Q: The target is a bacterial MmcQ/YjbR family DNA-binding protein, and the binder is a nanobody.

Target sequence: MPKSRKDVTSNERFAKIVKALSGHPGVTPPSDTTQSRKKFGSSGLKINDKIFAMISSKGEFVVKLPEQRVDGLVTSGKGKRFDPGHGRLMKEWLTVETTSEKVWLQLAKEAMEFVASKT

Starting nanobody: DVQLVESGGGLVQPGGSLRLSCAASGFTSSRGAMGWFRQAPGKEREFIGTILILAGSVWYAVSEKGRFTISRDNSKNTLYLQMNSLRPEDTAVYYCARSNRYSLGGGFDYWGQGTLVTVSS

The predicted pose of the binder on its target:
């Protein structure tokens, strides 16, 4: 296998996604101005106050997509259904299993548009 | 003045290929979706697939069997449908559609007039 540049951590990769998307109307970057996260969703990217992408406590990149899209990505081996705990698999959340920044950005853009479209 | 104009339809033999184009003009949003649909005589309009304008992701109808490819040229604001291994059952009027919102096949607000594809032995 070809050697790559040293691996970028999930948090560093996510920070690039945040920077790329923060210029879009209605997008709010993760809230990390204190040294403690107290509320659900404070660590995620939001569009119109709704989370569309985040890094899980396990360091996984997670995006909100319609169930049909999640099903297709799981079937093709591009991710798995997000489990927030207790084995309950989320229908509209995908854990992304690639480390490709390009794929992360594409899926984050898709998730941003999906969540922005929900009333 | 928003407008979607399809082109590239025509008569083709079974097993042949055809590339449809859809030129979009007058749209100011950089977000949303474009899609391809078709309607055969006496049938309901059938979804083929969608491309998301910003993300570039493509989604095909479950019934699609991999013979069709959707792509988009952002510099020309043109949507394409590459159709291979055409069959008589692919005979239909093909429509380009657009939404300013995320779509996997529903909620398209803008439609072209269609281009006829005839697959005849």
């Amino acid at each position: 296998m070809p050697k790559s540049r040293k691996d970028v951590t999930s948090n560093e990769r996510f920070a690039k996604i945040v920077k790329a998307l923060s210029g879009h109307p209605g997008v709010t970057p993760p809230s990390d101005t204190t040294q403690s996260r107290k509320k659900f969703g404070s660590s995620g990217l939001k569009i119109n106050d709704k989370i569309f992408a985040m890094i899980s406590s396990k360091g996984e990149f997670v995006v909100k997509l319609p169930e049909q899209r999640v099903d297709g990505l799981v079937t093709s081996g591009k991710g798995k259904r997000f489990d927030p705990g207790h084995g309950r698999l989320m229908k509209e959340w995908l854990t992304v299993e690639t480390t490709s920044e390009k794929v992360w950005l594409q899926l984050a853009k898709e998730a941003m548009e999906f969540v922005a479209s929900k009333t | 003045d928003v407008q979607l104009v399809e082109s590239g339809g025509g008569l083709v033999q079974p097993g042949g290929s055809l590339r449809l184009s859809c030129a979009a003009s007058g749209f100011t949003s950089s977000r949303g979706a474009m899609g391809w649909f078709r309607q055969a005589p006496g049938k309901e309009r059938e979804f083929i697939g969608t491309i998301l304008i910003l993300a570039g992701s493509v989604w095909y109808a479950v019934s699609e069997k991999g013979r069709f490819t959707i792509s988009r040229d952002n510099s020309k604001n043109t949507l394409y449908l590459q159709m291979n291994s055409l069959r008589p059952e692919d005979t239909a009027v093909y429509y380009c559609a657009r939404s300013n919102r995320y779509s996997l096949g529903g909620g398209f607000d803008y439609w072209g007039q269609g281009t006829l594809v005839t697959v005849s032995s």

How does this design sit on the target?

A: All structures and outcomes here are computed, not measured. Numbering runs sequentially along each chain, with no antibody scheme.

The nanobody covers a mostly helical patch. In CDR2, L52 rests on target E110, L54 on H24 and E113, and A55 on K109 and E110. Binder S57 hydrogen-bonds to target Q106 and E110, while W59 lies against Q68 and R69. In CDR3, L104 touches target P66, and Y102 contacts P66, E110, E113 and F114, with a hydrogen bond to E110 and a backbone hydrogen bond to S117. This design is the first template, the running best from which each variant is made and against which it is judged.

Q: What does L54->F do?

A: It is predicted to be helpful. Leucine touches target H24 and E113; phenylalanine keeps both, reaches L21, K109 and M112, and adds a backbone hydrogen bond to E113. The larger ring probably fills a partly hydrophobic hollow more completely. This variant becomes the template.

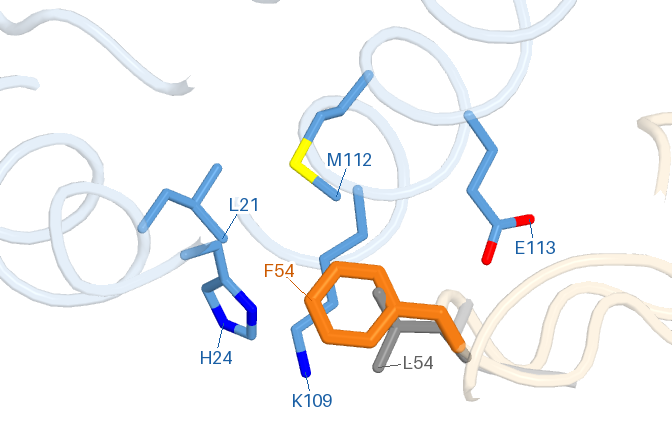
L54->F beside target L21, H24, K109, M112 and E113, with the old side chain gray, the new one orange and target residues blue. Each close-up shows one of several predicted models, with close polar atoms joined by dashes; the description keeps to bonds found in a majority of the models.

Q: What about R31->H + A55->S + Y102->T?

A: Computed binding goes down sharply, and the variant has no reliable placement. In the template, R31 of CDR1 leans on target E113, A55 on K109 and E110, and Y102 spans P66, E110, E113 and F114. Losing the tyrosine ring is a plausible cause, but the three effects cannot be separated.

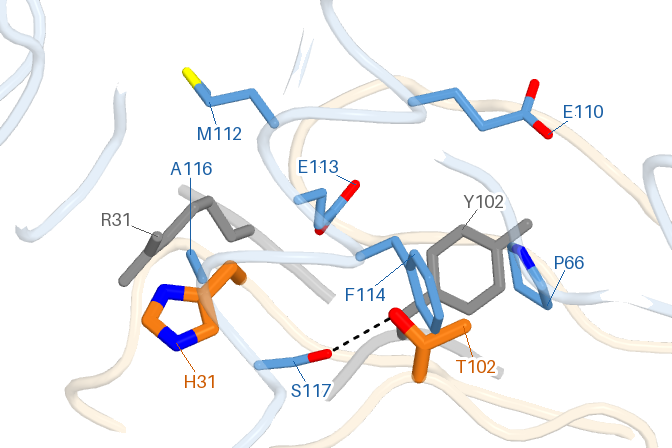
Y102->T and R31->H, with target residues including P66, E110, E113 and F114.

Q: And L104->K in CDR3?

A: It is predicted to be very harmful. The template's leucine touches target Q68, whereas the lysine variant cannot be positioned with confidence. A positive charge may be unwelcome so near target R69.

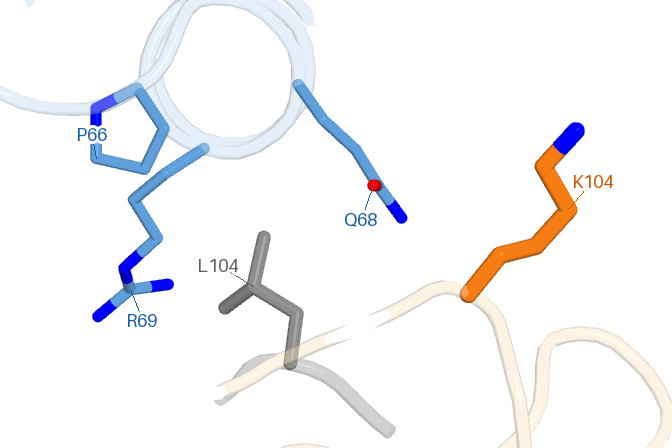
L104->K laid onto the template's pose, near target P66, Q68 and R69.

Q: How does G32->K + W59->F + Y102->T fare?

A: Computed binding goes far down, leaving no dependable pose. Binder G32 grazes target E113 in the template, and W59 lies against R69. The variant adds bulk at the glycine, shrinks the tryptophan and removes the tyrosine that bonds to target E110. Any of these could contribute.

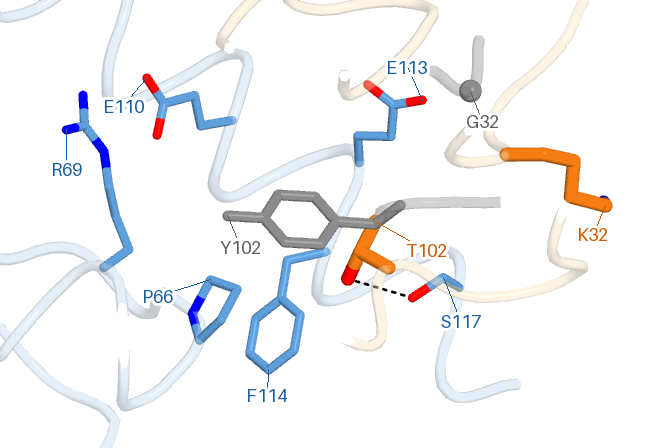
Y102->T and G32->K, with target residues including P66, R69, E110 and E113.

Q: What happens with F54->Q?

A: This substitution is predicted to be strongly harmful. The ring sits among target L21, H24, K109, M112 and E113, and with glutamine no convincing complex emerges. A flexible, polar amide is presumably a poor partner for the leucine and methionine there.

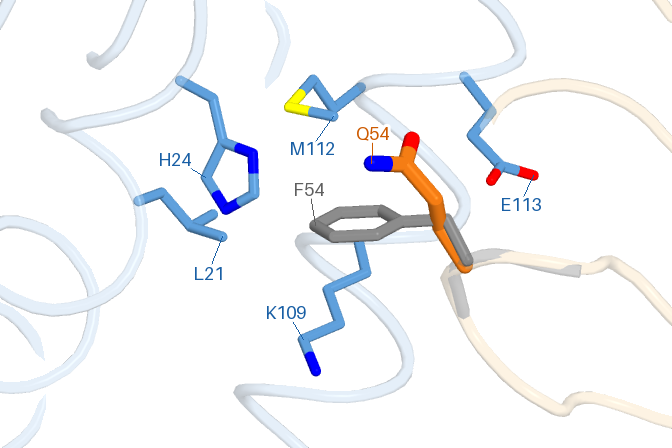
F54->Q laid onto the template's pose, among target L21, H24, K109, M112 and E113.

Q: And next door, A55->H?

A: Computed binding goes down steeply. Alanine nestles against target K109 and E110, while the histidine variant's placement is uncertain. There is probably room for a methyl group against this helix, but not for a ring.

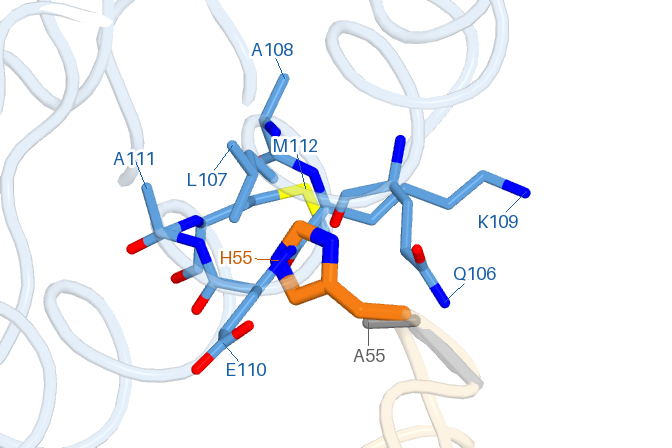
A55->H laid onto the template's pose, along target Q106 through M112.

Q: What does G32->H do?

A: It is predicted to be very harmful, with no trustworthy pose resulting. Glycine only brushes target E113, so lost contact explains little. CDR1 may need its small size or backbone freedom.

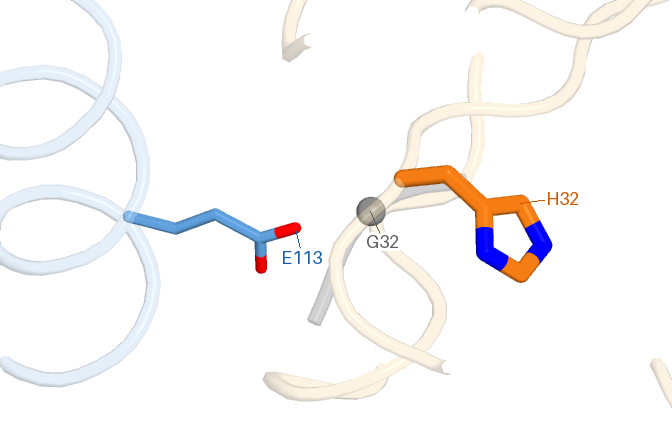
G32->H beside target E113.

Q: How about L52->F?

A: Computed binding goes up a great deal, and the template now carries F52 and F54. Both leucine and phenylalanine rest on target E110, so the new contacts lie elsewhere. Binder R31 gains a salt bridge with target E113, V58 a backbone hydrogen bond to R69, and L104 a contact with P66. The ring may help by settling the surrounding loops against the target.

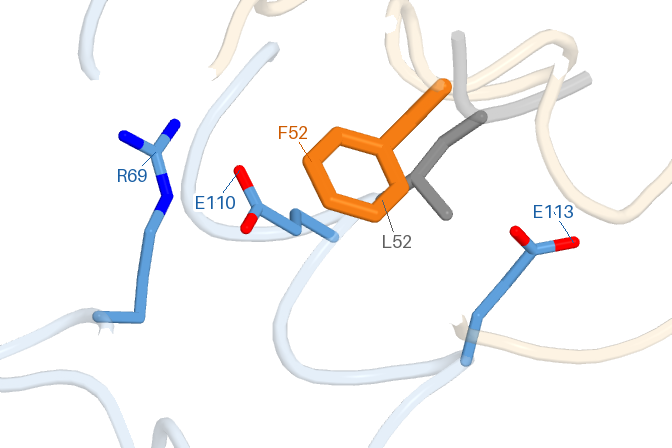
L52->F with target R69, E110 and E113.

Q: What comes of V58->T in CDR2?

A: It is predicted to be severely harmful. Valine makes a backbone hydrogen bond to target R69, and the variant has no reliable pose. Threonine has the same backbone and a similar shape, so the contacts do not explain the loss.

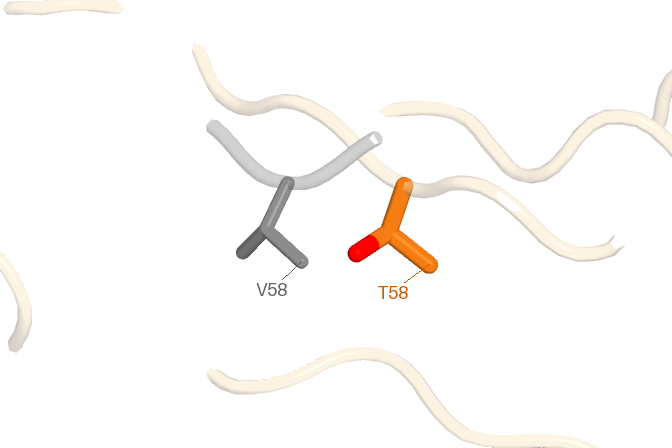
V58->T, with no target residue close enough to draw.

Q: And R31->Y + G56->K + Y102->N?

A: Computed binding goes down heavily, and the pose shifts. Y31 touches target E113 and A116 but lacks arginine's salt bridge to E113 and hydrogen bond to H24. K56 loses glycine's faint contact with target Q106. N102 merely skims target S117 and T119, abandoning the tyrosine's site.

Binder F52 and I53 gain contacts, but V58 loses its bond to target R69, and L104 leaves P66 and Q68. The missing tyrosine at 102 may matter most, though this variant does not isolate it.

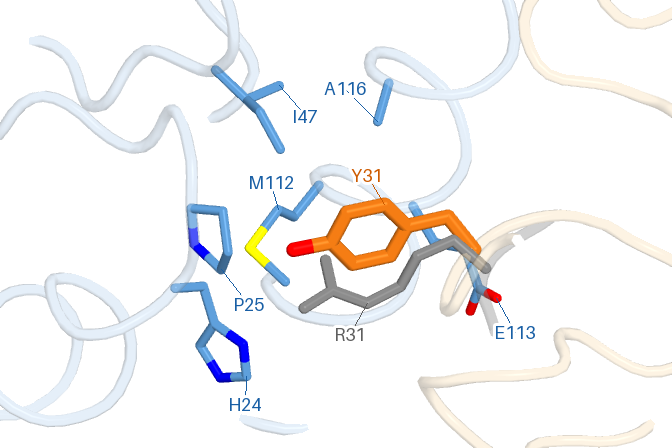
R31->Y, with the old binder laid onto the new pose, near target H24, M112, E113 and A116.

Q: What about S103->A in CDR3?

A: It is predicted to be harmless but brings no gain, so the template keeps serine. Neither residue holds a steady contact with the target. Binder V58 loses its backbone bond to target R69, which suggests that bond is dispensable.

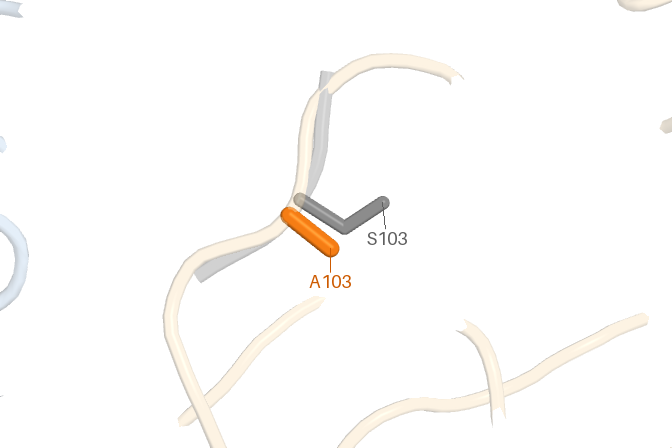
S103->A, with no target residue near enough to show.

Q: How does R31->H + F52->L + S57->H compare?

A: Computed binding goes down. H31 keeps a hydrogen bond to target H24 and touches E113 and A116, but the salt bridge is gone. L52 contacts target E110 and E113, and H57 trades serine's hydrogen bond to E110 for one to R69.

Binder F54, A55 and Y102 gain backbone bonds, while V58 loses its own, W59 leaves target Q68, and F54 no longer presses against E113. The gains apparently fall short of the losses, and no single substitution can be blamed.

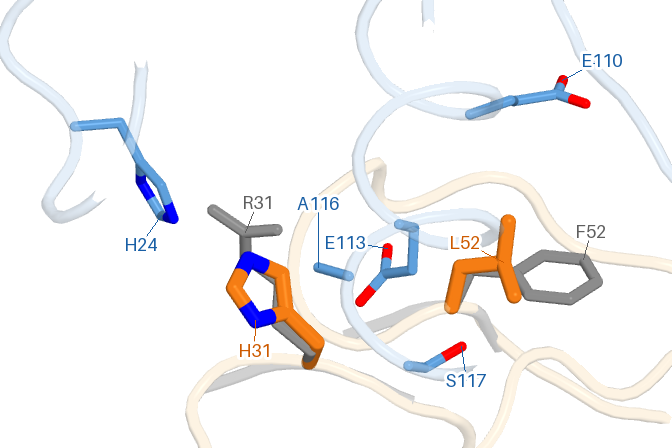
R31->H and F52->L, with the old binder laid onto the new pose, near target H24, E110, E113 and A116.

Q: What does G32->P do?

A: It is predicted to be highly harmful. Proline loses glycine's light touch on target E113, and neighboring R31 loses its packing and salt bridge there. Binder V58 also loses its backbone bond, although F52 and I53 gain contacts. Proline's rigid backbone probably reshapes CDR1, consistent with a need for glycine here.

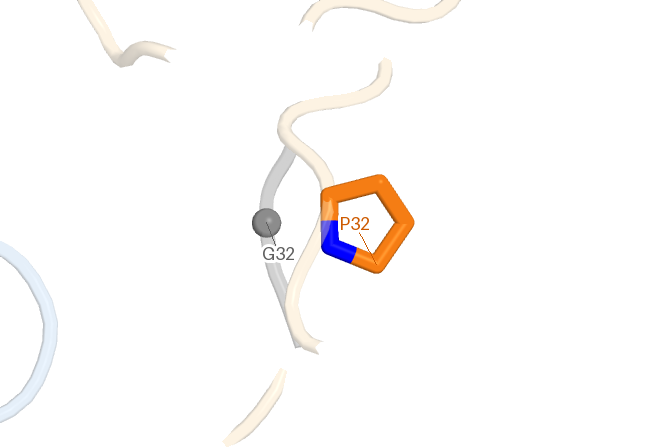
G32->P, with the old binder laid onto the new pose and no target residue close enough to draw.

Q: And Y102->K alone?

A: Computed binding goes down drastically, with no credible placement. Tyrosine lies across target P66, E110, E113 and F114 and hydrogen-bonds to E110. Lysine could in principle pair with the glutamates, but charge seems no replacement for a broad aromatic surface.

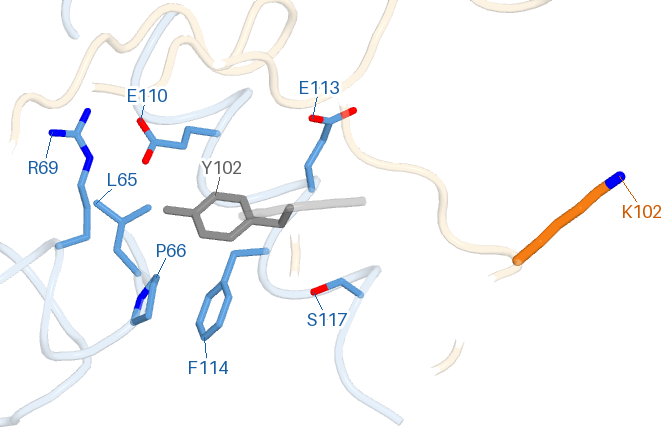
Y102->K laid onto the template's pose, near target P66, E110, E113 and F114.

Q: What about R31->F + F52->L + G105->S?

A: The combination is predicted to be helpful and becomes the template. F31 gives up arginine's bonds to target H24 and E113 and lies against M112, E113 and A116, a plausible home for a nonpolar ring. L52 touches target E110 as phenylalanine does, and CDR3 position 105 has no steady contact before or after.

Backbone hydrogen bonds appear from binder F54 to target E113 and from A55 to Q106 and E113. Meanwhile, binder V58, W59 and L104 lose contacts with target R69, Q68 and P66, respectively. The gain belongs to the three substitutions together, and it shows that F52 is not essential.

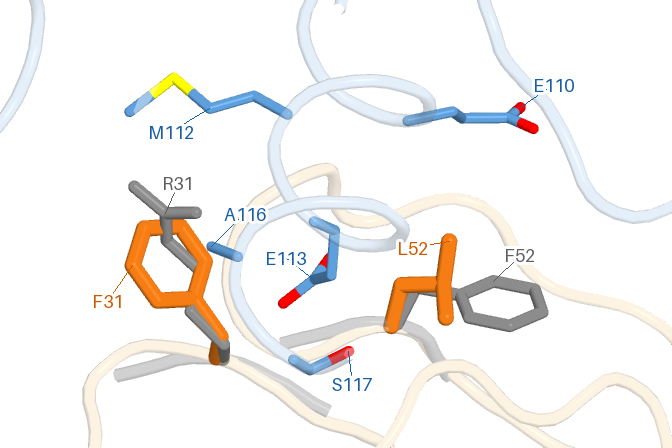
R31->F and F52->L, with the old binder laid onto the new pose, near target E110, M112, E113 and A116.

Q: How does G56->P + N100->Y + Y102->K fare?

A: Computed binding goes far down, and the pose is unresolved. In the template, G56 grazes target Q106 and N100 grazes S117, while Y102 is extensively packed and bonds to E110 and S117. Y102->K alone is very harmful in the previous template's prediction, so it may suffice here; the other effects are unknown.

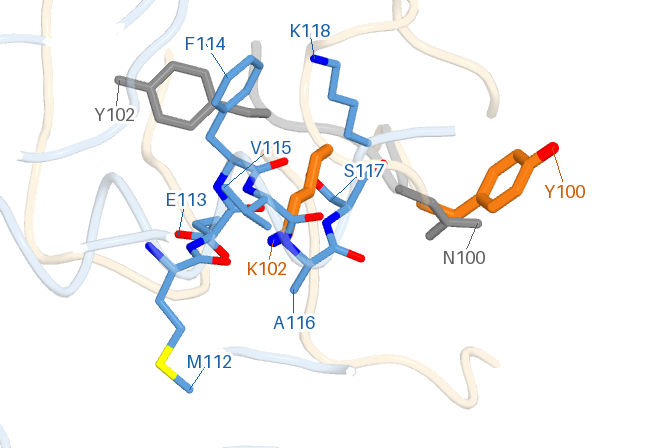
Y102->K and N100->Y laid onto the template's pose, along target M112 through K118.

Q: And S103->A on this template?

A: It is again predicted to be harmless, with computed binding essentially unchanged. Neither side chain engages the target steadily, so the hydroxyl seems to matter little. Serine stays.

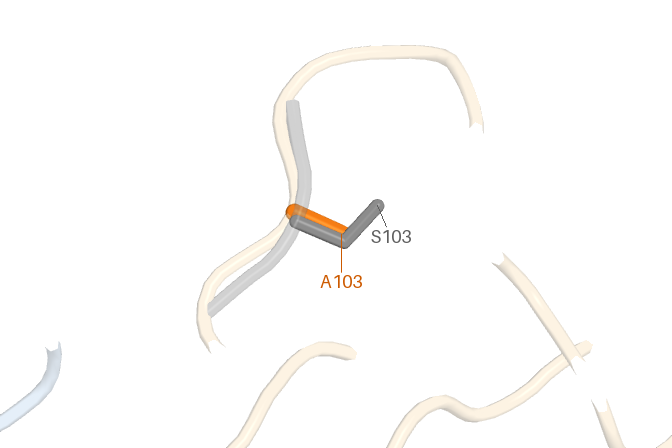
S103->A, with no target residue within drawing range.

Q: Which design is best overall?

A: The one carrying R31->F + L54->F + G105->S, with position 52 back at leucine. Its computed binding is far above the start's, and its interface is confidently predicted.

Final nanobody: DVQLVESGGGLVQPGGSLRLSCAASGFTSSFGAMGWFRQAPGKEREFIGTILIFAGSVWYAVSEKGRFTISRDNSKNTLYLQMNSLRPEDTAVYYCARSNRYSLSGGFDYWGQGTLVTVSS

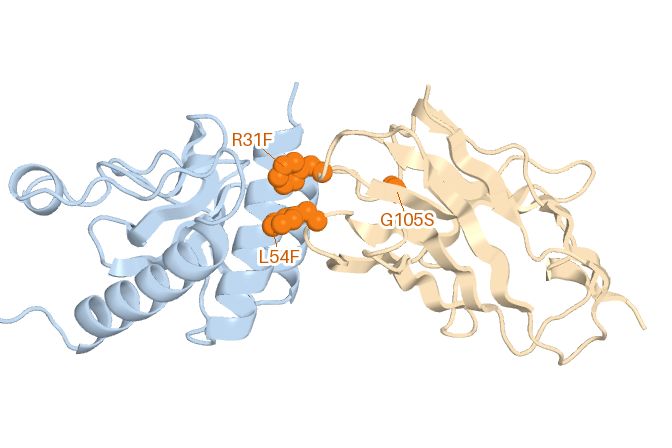
The whole final complex, with the target pale blue, the binder pale orange and the side chains that differ from the start as orange spheres.

Q: What does this target want from a binder?

A: The predictions favor aromatic rings around the target helix bearing E110 and E113, supported by hydrogen bonds. Binder Y102 covers target P66 and F114 and bonds to E110, while F54 fits against H24, K109 and M112. Binder F31 adds packing on target M112 and A116, though its benefit is seen only in combination. Position 52 suits a hydrophobic residue: phenylalanine alongside R31, or leucine alongside F31 and S105.

They also favor keeping binder G32 and A55 small, V58 as valine, S57 bonded to target Q106 and E110, and W59 and L104 against R69. They disfavor replacing the rings at 54 and 102 with flexible polar side chains, adding bulk at 32 or 55, and putting lysine at 102 or 104, despite the target's nearby glutamates.